User: The target is Glyoxalase domain-containing protein 5.

Target sequence: MALLAARSFMSHFQKSCLKIVSIQTPGLVRLKGTCPIELSHLDHLVLTVKSVPNTVTFYTTVLGMEVITFKGNRKALGFGKQKFNLHQLGQEFEPKAKHPTSGSADLCLITKTPLDTVAAHLKVCGVSIEEGPVERTGAVGTITSLYFRDPDHNLIEVSNYSQSEADGSS

Starting nanobody, numbered sequentially along the chain: EVQLVESGGGLVQAGESLRLSCAASGSLSSDSVAGWYRQPPGKQREGVAAIYPGGRTFYAESVKGRFAISKANAKNTVYLQMNSLRPEDTAVYYCKVYQKYKEYWGQGTQVTVSS

Predicted starting complex, target first:
């Protein structure tokens, strides 16, 4: 009842304002219904980096990622069932992002390694912990996180899921 | 509540060995990470070696193959065996224990390697 009365008083004023605030929809068709596409997981990302060797050294030493060499001299960093493909800034491989930019990533990586072990290892490697441990909302539940930077100042979050989530995954 | 005391430092010639000991006065958790750091003259403190739960070890590239970290749980003691010492290994060496997000540091022991 109050909402209906508010609509009546606002109708004269809002009509003028709505004409001004009209925002054009992008050229995309708006569809309703169930999308037939079922995505399962992220297979890989491409990182554009200032120095491929420095990035490889960082991720292998600090985070235990595996170096993958392919197509001659291209590098990727493997972990779990995913990888980061690496492009040298200014020498990116096609097809590529429209604006390949170093230091623009904000990444969350899940580990079963206890975070106090992660924190100790970061300190041994001389990597400053910018924030954490702190609780955050992950994709499927609560996570506890540590934050630090890679050589290009990408933000790296390394996280554990809560105990109930971890027990369910094994 | 954990106090750490380093010992075993001193003056040695290049190529010689030293063994550093770090005795803990409190109980060390099975989850603790123990390590050694060093501060060379006029430089920032840097990590040297760490030993993780389960016995996995990690070393700085500059000491890999020459230094060995170990832990004697019954003695509450962490060791750093330093072999084939070089003048660039000259530093104050610090023991560190990290557990439950708390750092515990020793007071340091001087190692001087002359050529």

Advisor: Every structure and binding outcome here is predicted from a modelled interface, not measured.

User: Would the binder be expected to bind better or worse after K100Y?

Advisor: Worse, apparently. The binder's Lys100, in CDR3, only grazes the target's Asp116, but with tyrosine there the variant has no reliable binding pose. The lysine's positive charge may help near that acidic residue. The starting design remains the baseline.

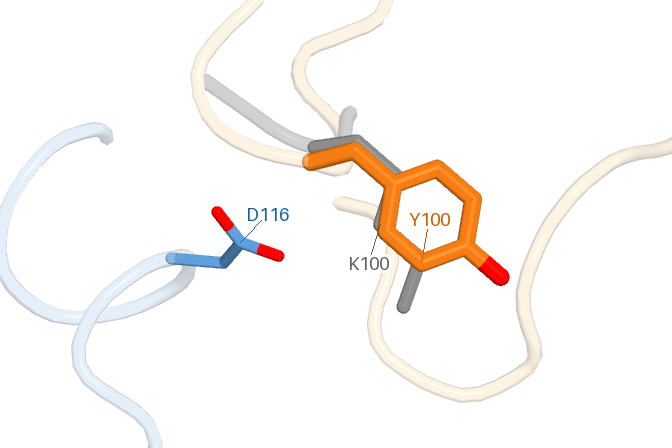
K100Y beside the target's Asp116, with the old side chain gray, the new one orange and target residues blue. Only one of the repeated predictions is pictured each time, with dashes for its possible hydrogen bonds; the discussion ignores those that don't recur across predictions.

User: Which direction does predicted binding move with V33N?

Advisor: Sharply upward. In CDR1, Val33 simply rests against the target's Ala120. Asn33 keeps that contact, adds packing on Thr117, and hydrogen-bonds to both Thr117 and the backbone of Asp116. A small amide probably suits this stretch of target helix because it satisfies polar groups that valine cannot. Although the binder's Tyr98 loses contact with the target's Lys123, this variant becomes the baseline.

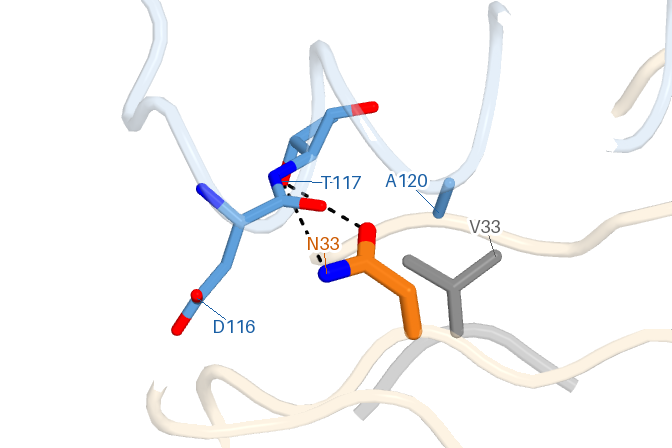
V33N with the target's Asp116, Thr117 and Ala120.

User: After P53F, is the binder predicted to attach better than before?

Advisor: No, it is predicted to attach less well. Pro53, in CDR2, lightly brushes the target's Thr117, whereas phenylalanine packs against the target's Pro114. The new contact brings no net benefit, perhaps because proline's rigid ring helps shape the loop. Pro53 stays.

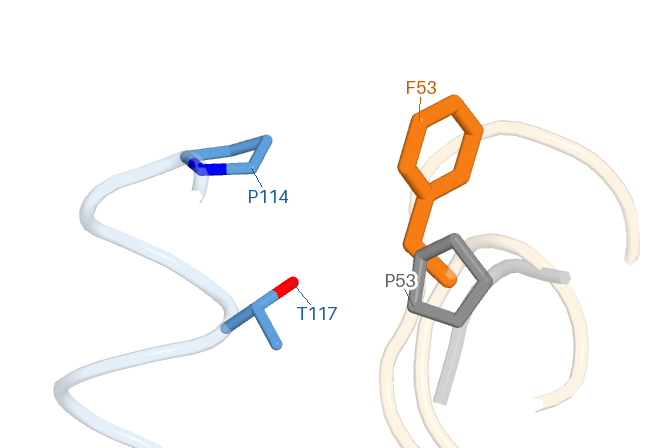
P53F with the target's Pro114 and Thr117.

User: Does Y101W cost us anything in modelled binding?

Advisor: No, it gains predicted binding. Tyr101, in CDR3, lies against the target's Leu115, Asp116 and Pro133, with a backbone hydrogen bond involving Asp116. Trp101 lacks that bond, but keeps the packing and extends it to Ala119 and Leu146. The broader indole ring seems to cover this mostly hydrophobic patch more fully. Trp101 joins Asn33 in the baseline.

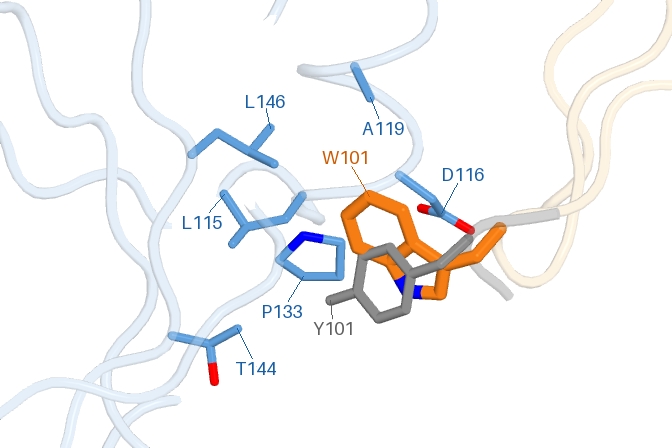
Y101W among the target's Leu115, Asp116, Ala119, Pro133, Thr144 and Leu146.

User: Should we expect stronger or weaker binding after F58I?

Advisor: Much weaker, by the prediction. Phe58, in CDR2, sits against the target's Thr61, His121, Val124 and Cys125. Isoleucine loses Cys125 and only skims the others. It is still hydrophobic, but a shorter, branched side chain probably cannot span the surface that a flat ring covers. The baseline keeps Phe58.

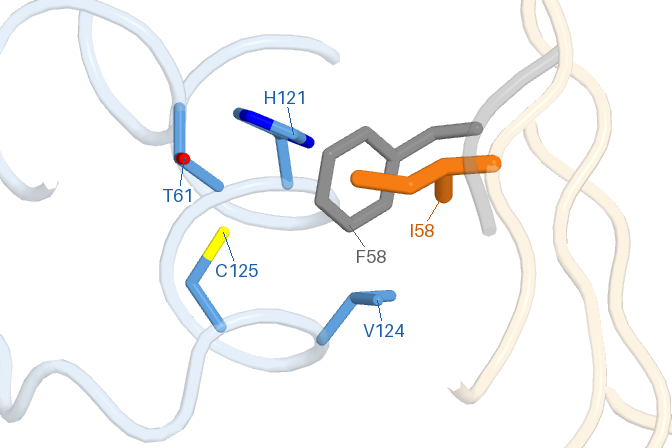
F58I with the target's Thr61, His121, Val124 and Cys125.

User: Which way does A50T move binding in the model?

Advisor: Downward. Ala50, in CDR2, packs against the target's Val124. Threonine does too, but the binder's framework residue Tyr37 loses its own contact with that valine. The extra bulk may disturb a close fit. A like-charge pairing between the binder's Lys96 and the target's Lys123 also disappears, without rescuing the variant. Ala50 is retained.

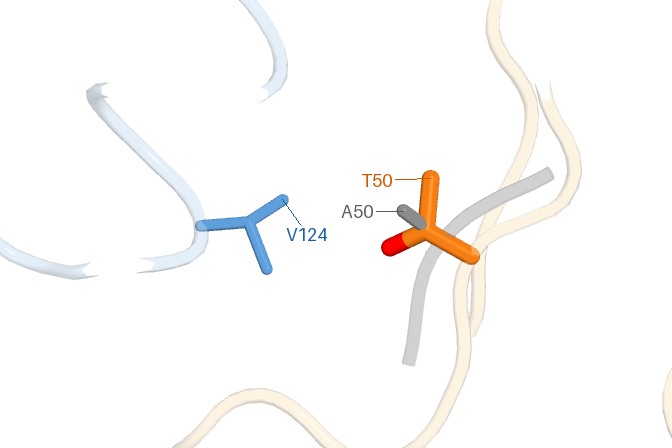
A50T beside the target's Val124.

User: With K100N, does the modelled binder attach more firmly?

Advisor: No, it is predicted to attach far less firmly. In the current baseline, Lys100 has a backbone hydrogen bond with the target's Asp116, while Asn100 makes only glancing contact there. Like tyrosine, asparagine removes the positive charge, so lost attraction or a shifted loop could be responsible. The substitution is dropped.

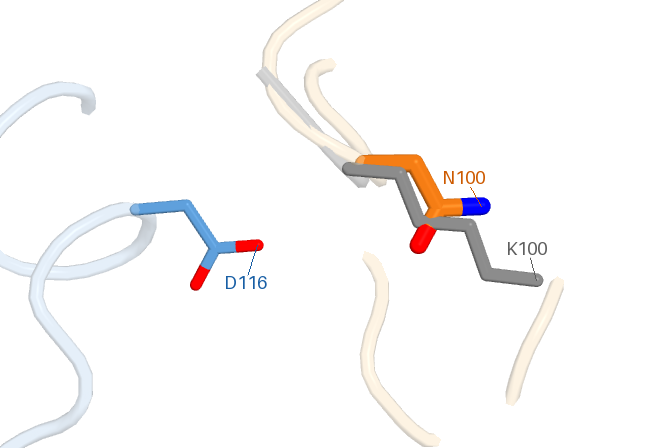
K100N beside the target's Asp116.

User: Is there a predicted cost to P53M?

Advisor: Yes, some binding is predicted to be lost. Methionine trades proline's faint contact with the target's Thr117 for packing on Pro114, and the binder's Tyr52 gains contact with the target's Ala120. Those additions do not explain a decline. Since both a flexible chain and an aromatic ring fare worse here, proline's backbone constraint may matter more than reaching Pro114. The baseline is unchanged.

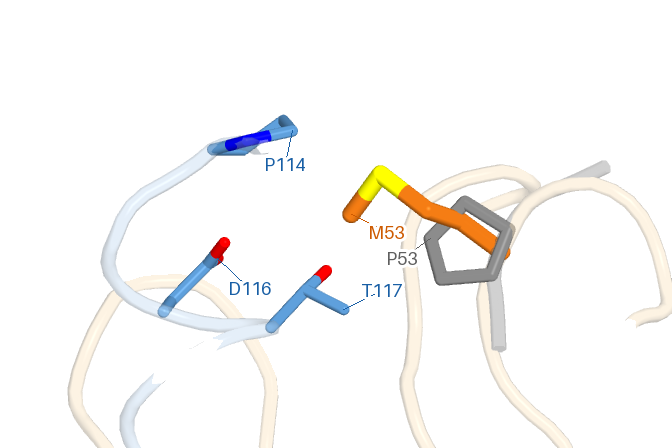
P53M with the target's Pro114, Asp116 and Thr117.

User: Would Y52D make predicted binding better or worse?

Advisor: Far worse, apparently. Tyr52, in CDR2, packs against the target's Thr117 and His121 and hydrogen-bonds to the histidine. With aspartate, the model finds no convincing arrangement of the complex. A short, charged side chain probably cannot replace the ring's surface and reach, and it would be costly to bury. Tyr52 stays.

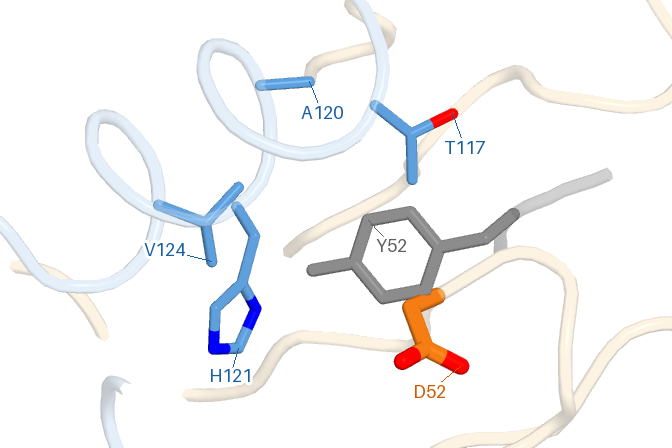
Y52D with the target's Thr117, Ala120, His121 and Val124.

User: Where does computed binding go with F58L?

Advisor: Steeply downward. Leucine gives up phenylalanine's contacts with the target's Thr61 and Cys125 and hardly reaches His121 and Val124. The binder's Tyr37 also comes away from Val124, and its Lys96 again moves away from the target's Lys123. Together with isoleucine, this suggests that hydrophobicity alone is insufficient at position 58. Phenylalanine remains.

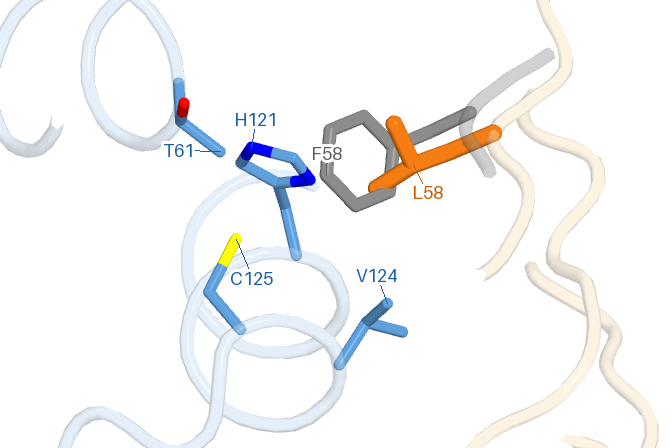
F58L with the target's Thr61, His121, Val124 and Cys125.

User: Is the binder expected to attach better after F58W?

Advisor: No, about as before in the prediction. Tryptophan preserves the packing on the target's His121, Val124 and Cys125, though not on Thr61. That supports the idea that this site wants a broad aromatic face, with no evident reward for enlarging it. The baseline keeps Phe58.

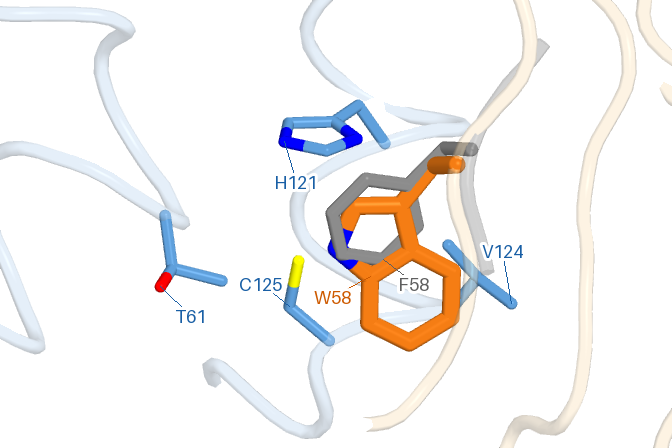
F58W with the target's Thr61, His121, Val124 and Cys125.

User: Does Y98F sacrifice any predicted binding?

Advisor: No, predicted binding improves. At this CDR3 position, both rings pack against the target's Asp116, Ala119 and Ala120, and the binder's Lys100 actually loses its backbone hydrogen bond with Asp116. The contacts therefore do not account for the gain. Possibly, removing the hydroxyl spares the cost of burying a polar group beside the alanines. Phe98 is carried forward with Asn33 and Trp101.

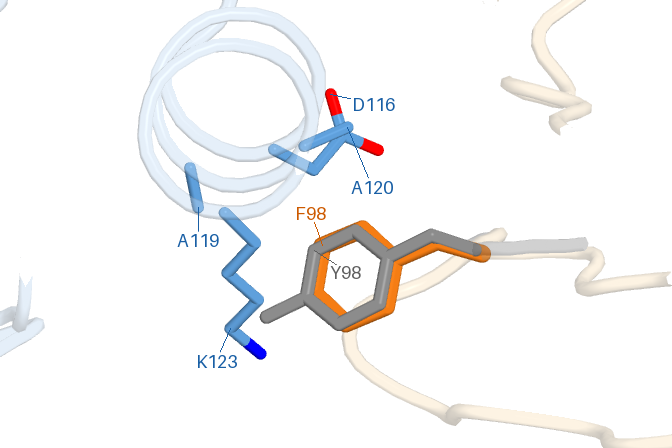
Y98F with the target's Asp116, Ala119, Ala120 and Lys123.

User: Would the modelled binder do better or worse with F98P?

Advisor: Much worse, it appears. Phe98 covers the target's Asp116, Ala119 and Ala120, and the proline variant has no dependable pose. Proline removes the aromatic surface and restricts the CDR3 backbone, and either change could be to blame. Phe98 stays.

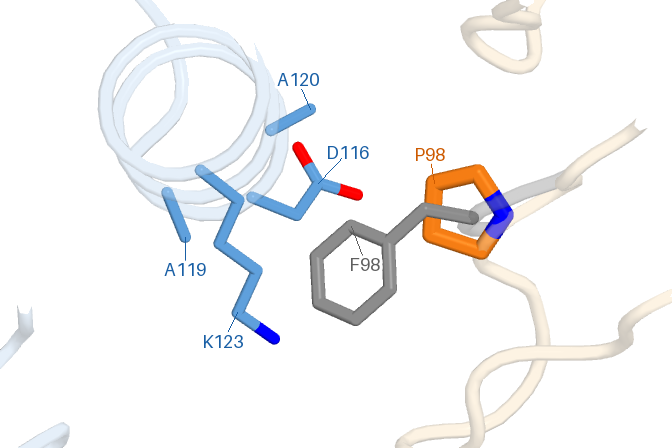
F98P overlaid on the baseline's pose, with the target's Asp116, Ala119, Ala120 and Lys123.

User: In which direction does K100G take predicted binding?

Advisor: Far downward. Lys100 is back to a slight contact with the target's Asp116, yet glycine leaves the model unable to place the binder with confidence. So light a contact does not explain so large an effect. Tyrosine, asparagine and glycine all fare worse, which suggests that lysine contributes through its charge or by supporting the loop's shape. It is kept.

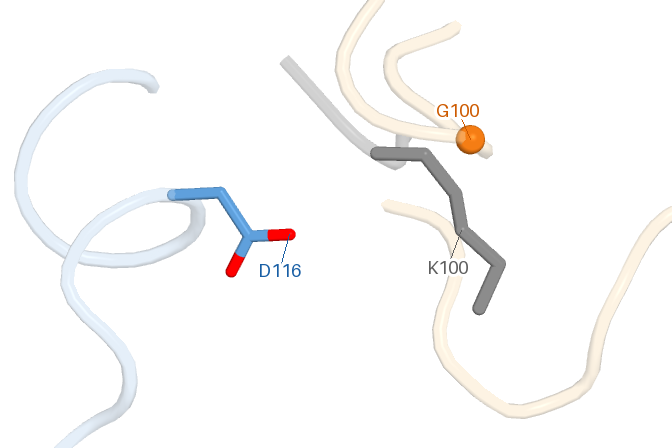
K100G overlaid on the baseline's pose, with the target's Asp116.

User: Does the prediction have the binder attaching better after S32A?

Advisor: No, it is expected to attach much as before. Neither serine nor alanine at this CDR1 position makes consistent contact with the target, so the hydroxyl seems to matter little to the interface. The baseline keeps Ser32.

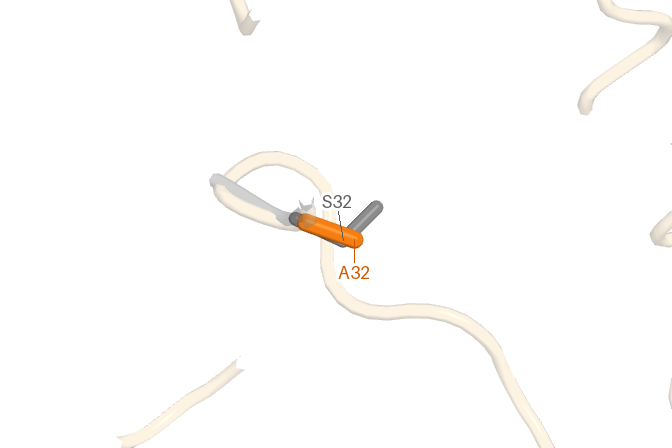
S32A, with no target residue close enough to be drawn.

User: Which design comes out best overall?

Advisor: The one carrying V33N, Y101W and Y98F. It is predicted to bind far better than the starting nanobody, and its modelled interface is a confident one.

Final sequence: EVQLVESGGGLVQAGESLRLSCAASGSLSSDSNAGWYRQPPGKQREGVAAIYPGGRTFYAESVKGRFAISKANAKNTVYLQMNSLRPEDTAVYYCKVFQKWKEYWGQGTQVTVSS

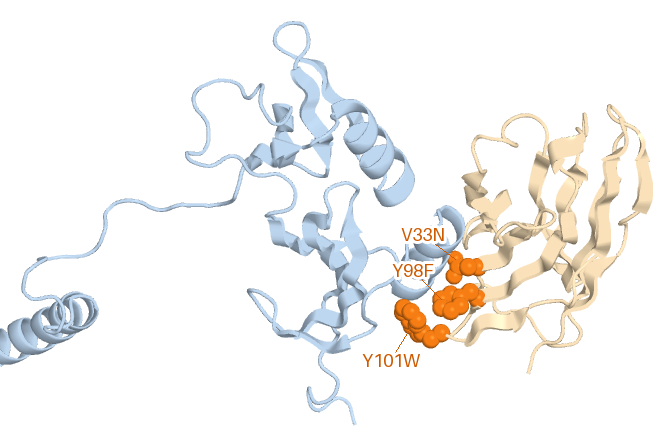
The whole final complex, with the target pale blue, the binder pale orange and the side chains that differ from the start as orange spheres.

User: What does this target want from a binder?

Advisor: The predictions favor aromatic side chains laid along the target's helix from Leu115 to Cys125, with well-placed polar groups among them. On the binder, Trp101 covers the patch around the target's Leu115, Pro133 and Leu146, and Phe98 lies over Ala119 and Ala120. Tyr52 offers both a ring and a hydrogen bond to the target's His121. Position 58 needs an aromatic against His121, Val124 and Cys125, with phenylalanine and tryptophan doing about equally well.

At binder position 33, the predictions favor asparagine, which hydrogen-bonds to the target's Thr117. A small Ala50 appears to leave room for the binder's Tyr37, which packs on the target's Val124 and hydrogen-bonds to its backbone. The binder's Glu103 forms a salt bridge with the target's Lys123, though no variant tests its value.

The predictions argue against branched aliphatics at binder position 58, aspartate at 52, proline at 98 and threonine at 50. They also favor leaving Pro53 and Lys100 in place, since every replacement tried weakens predicted binding despite how lightly these residues touch the target.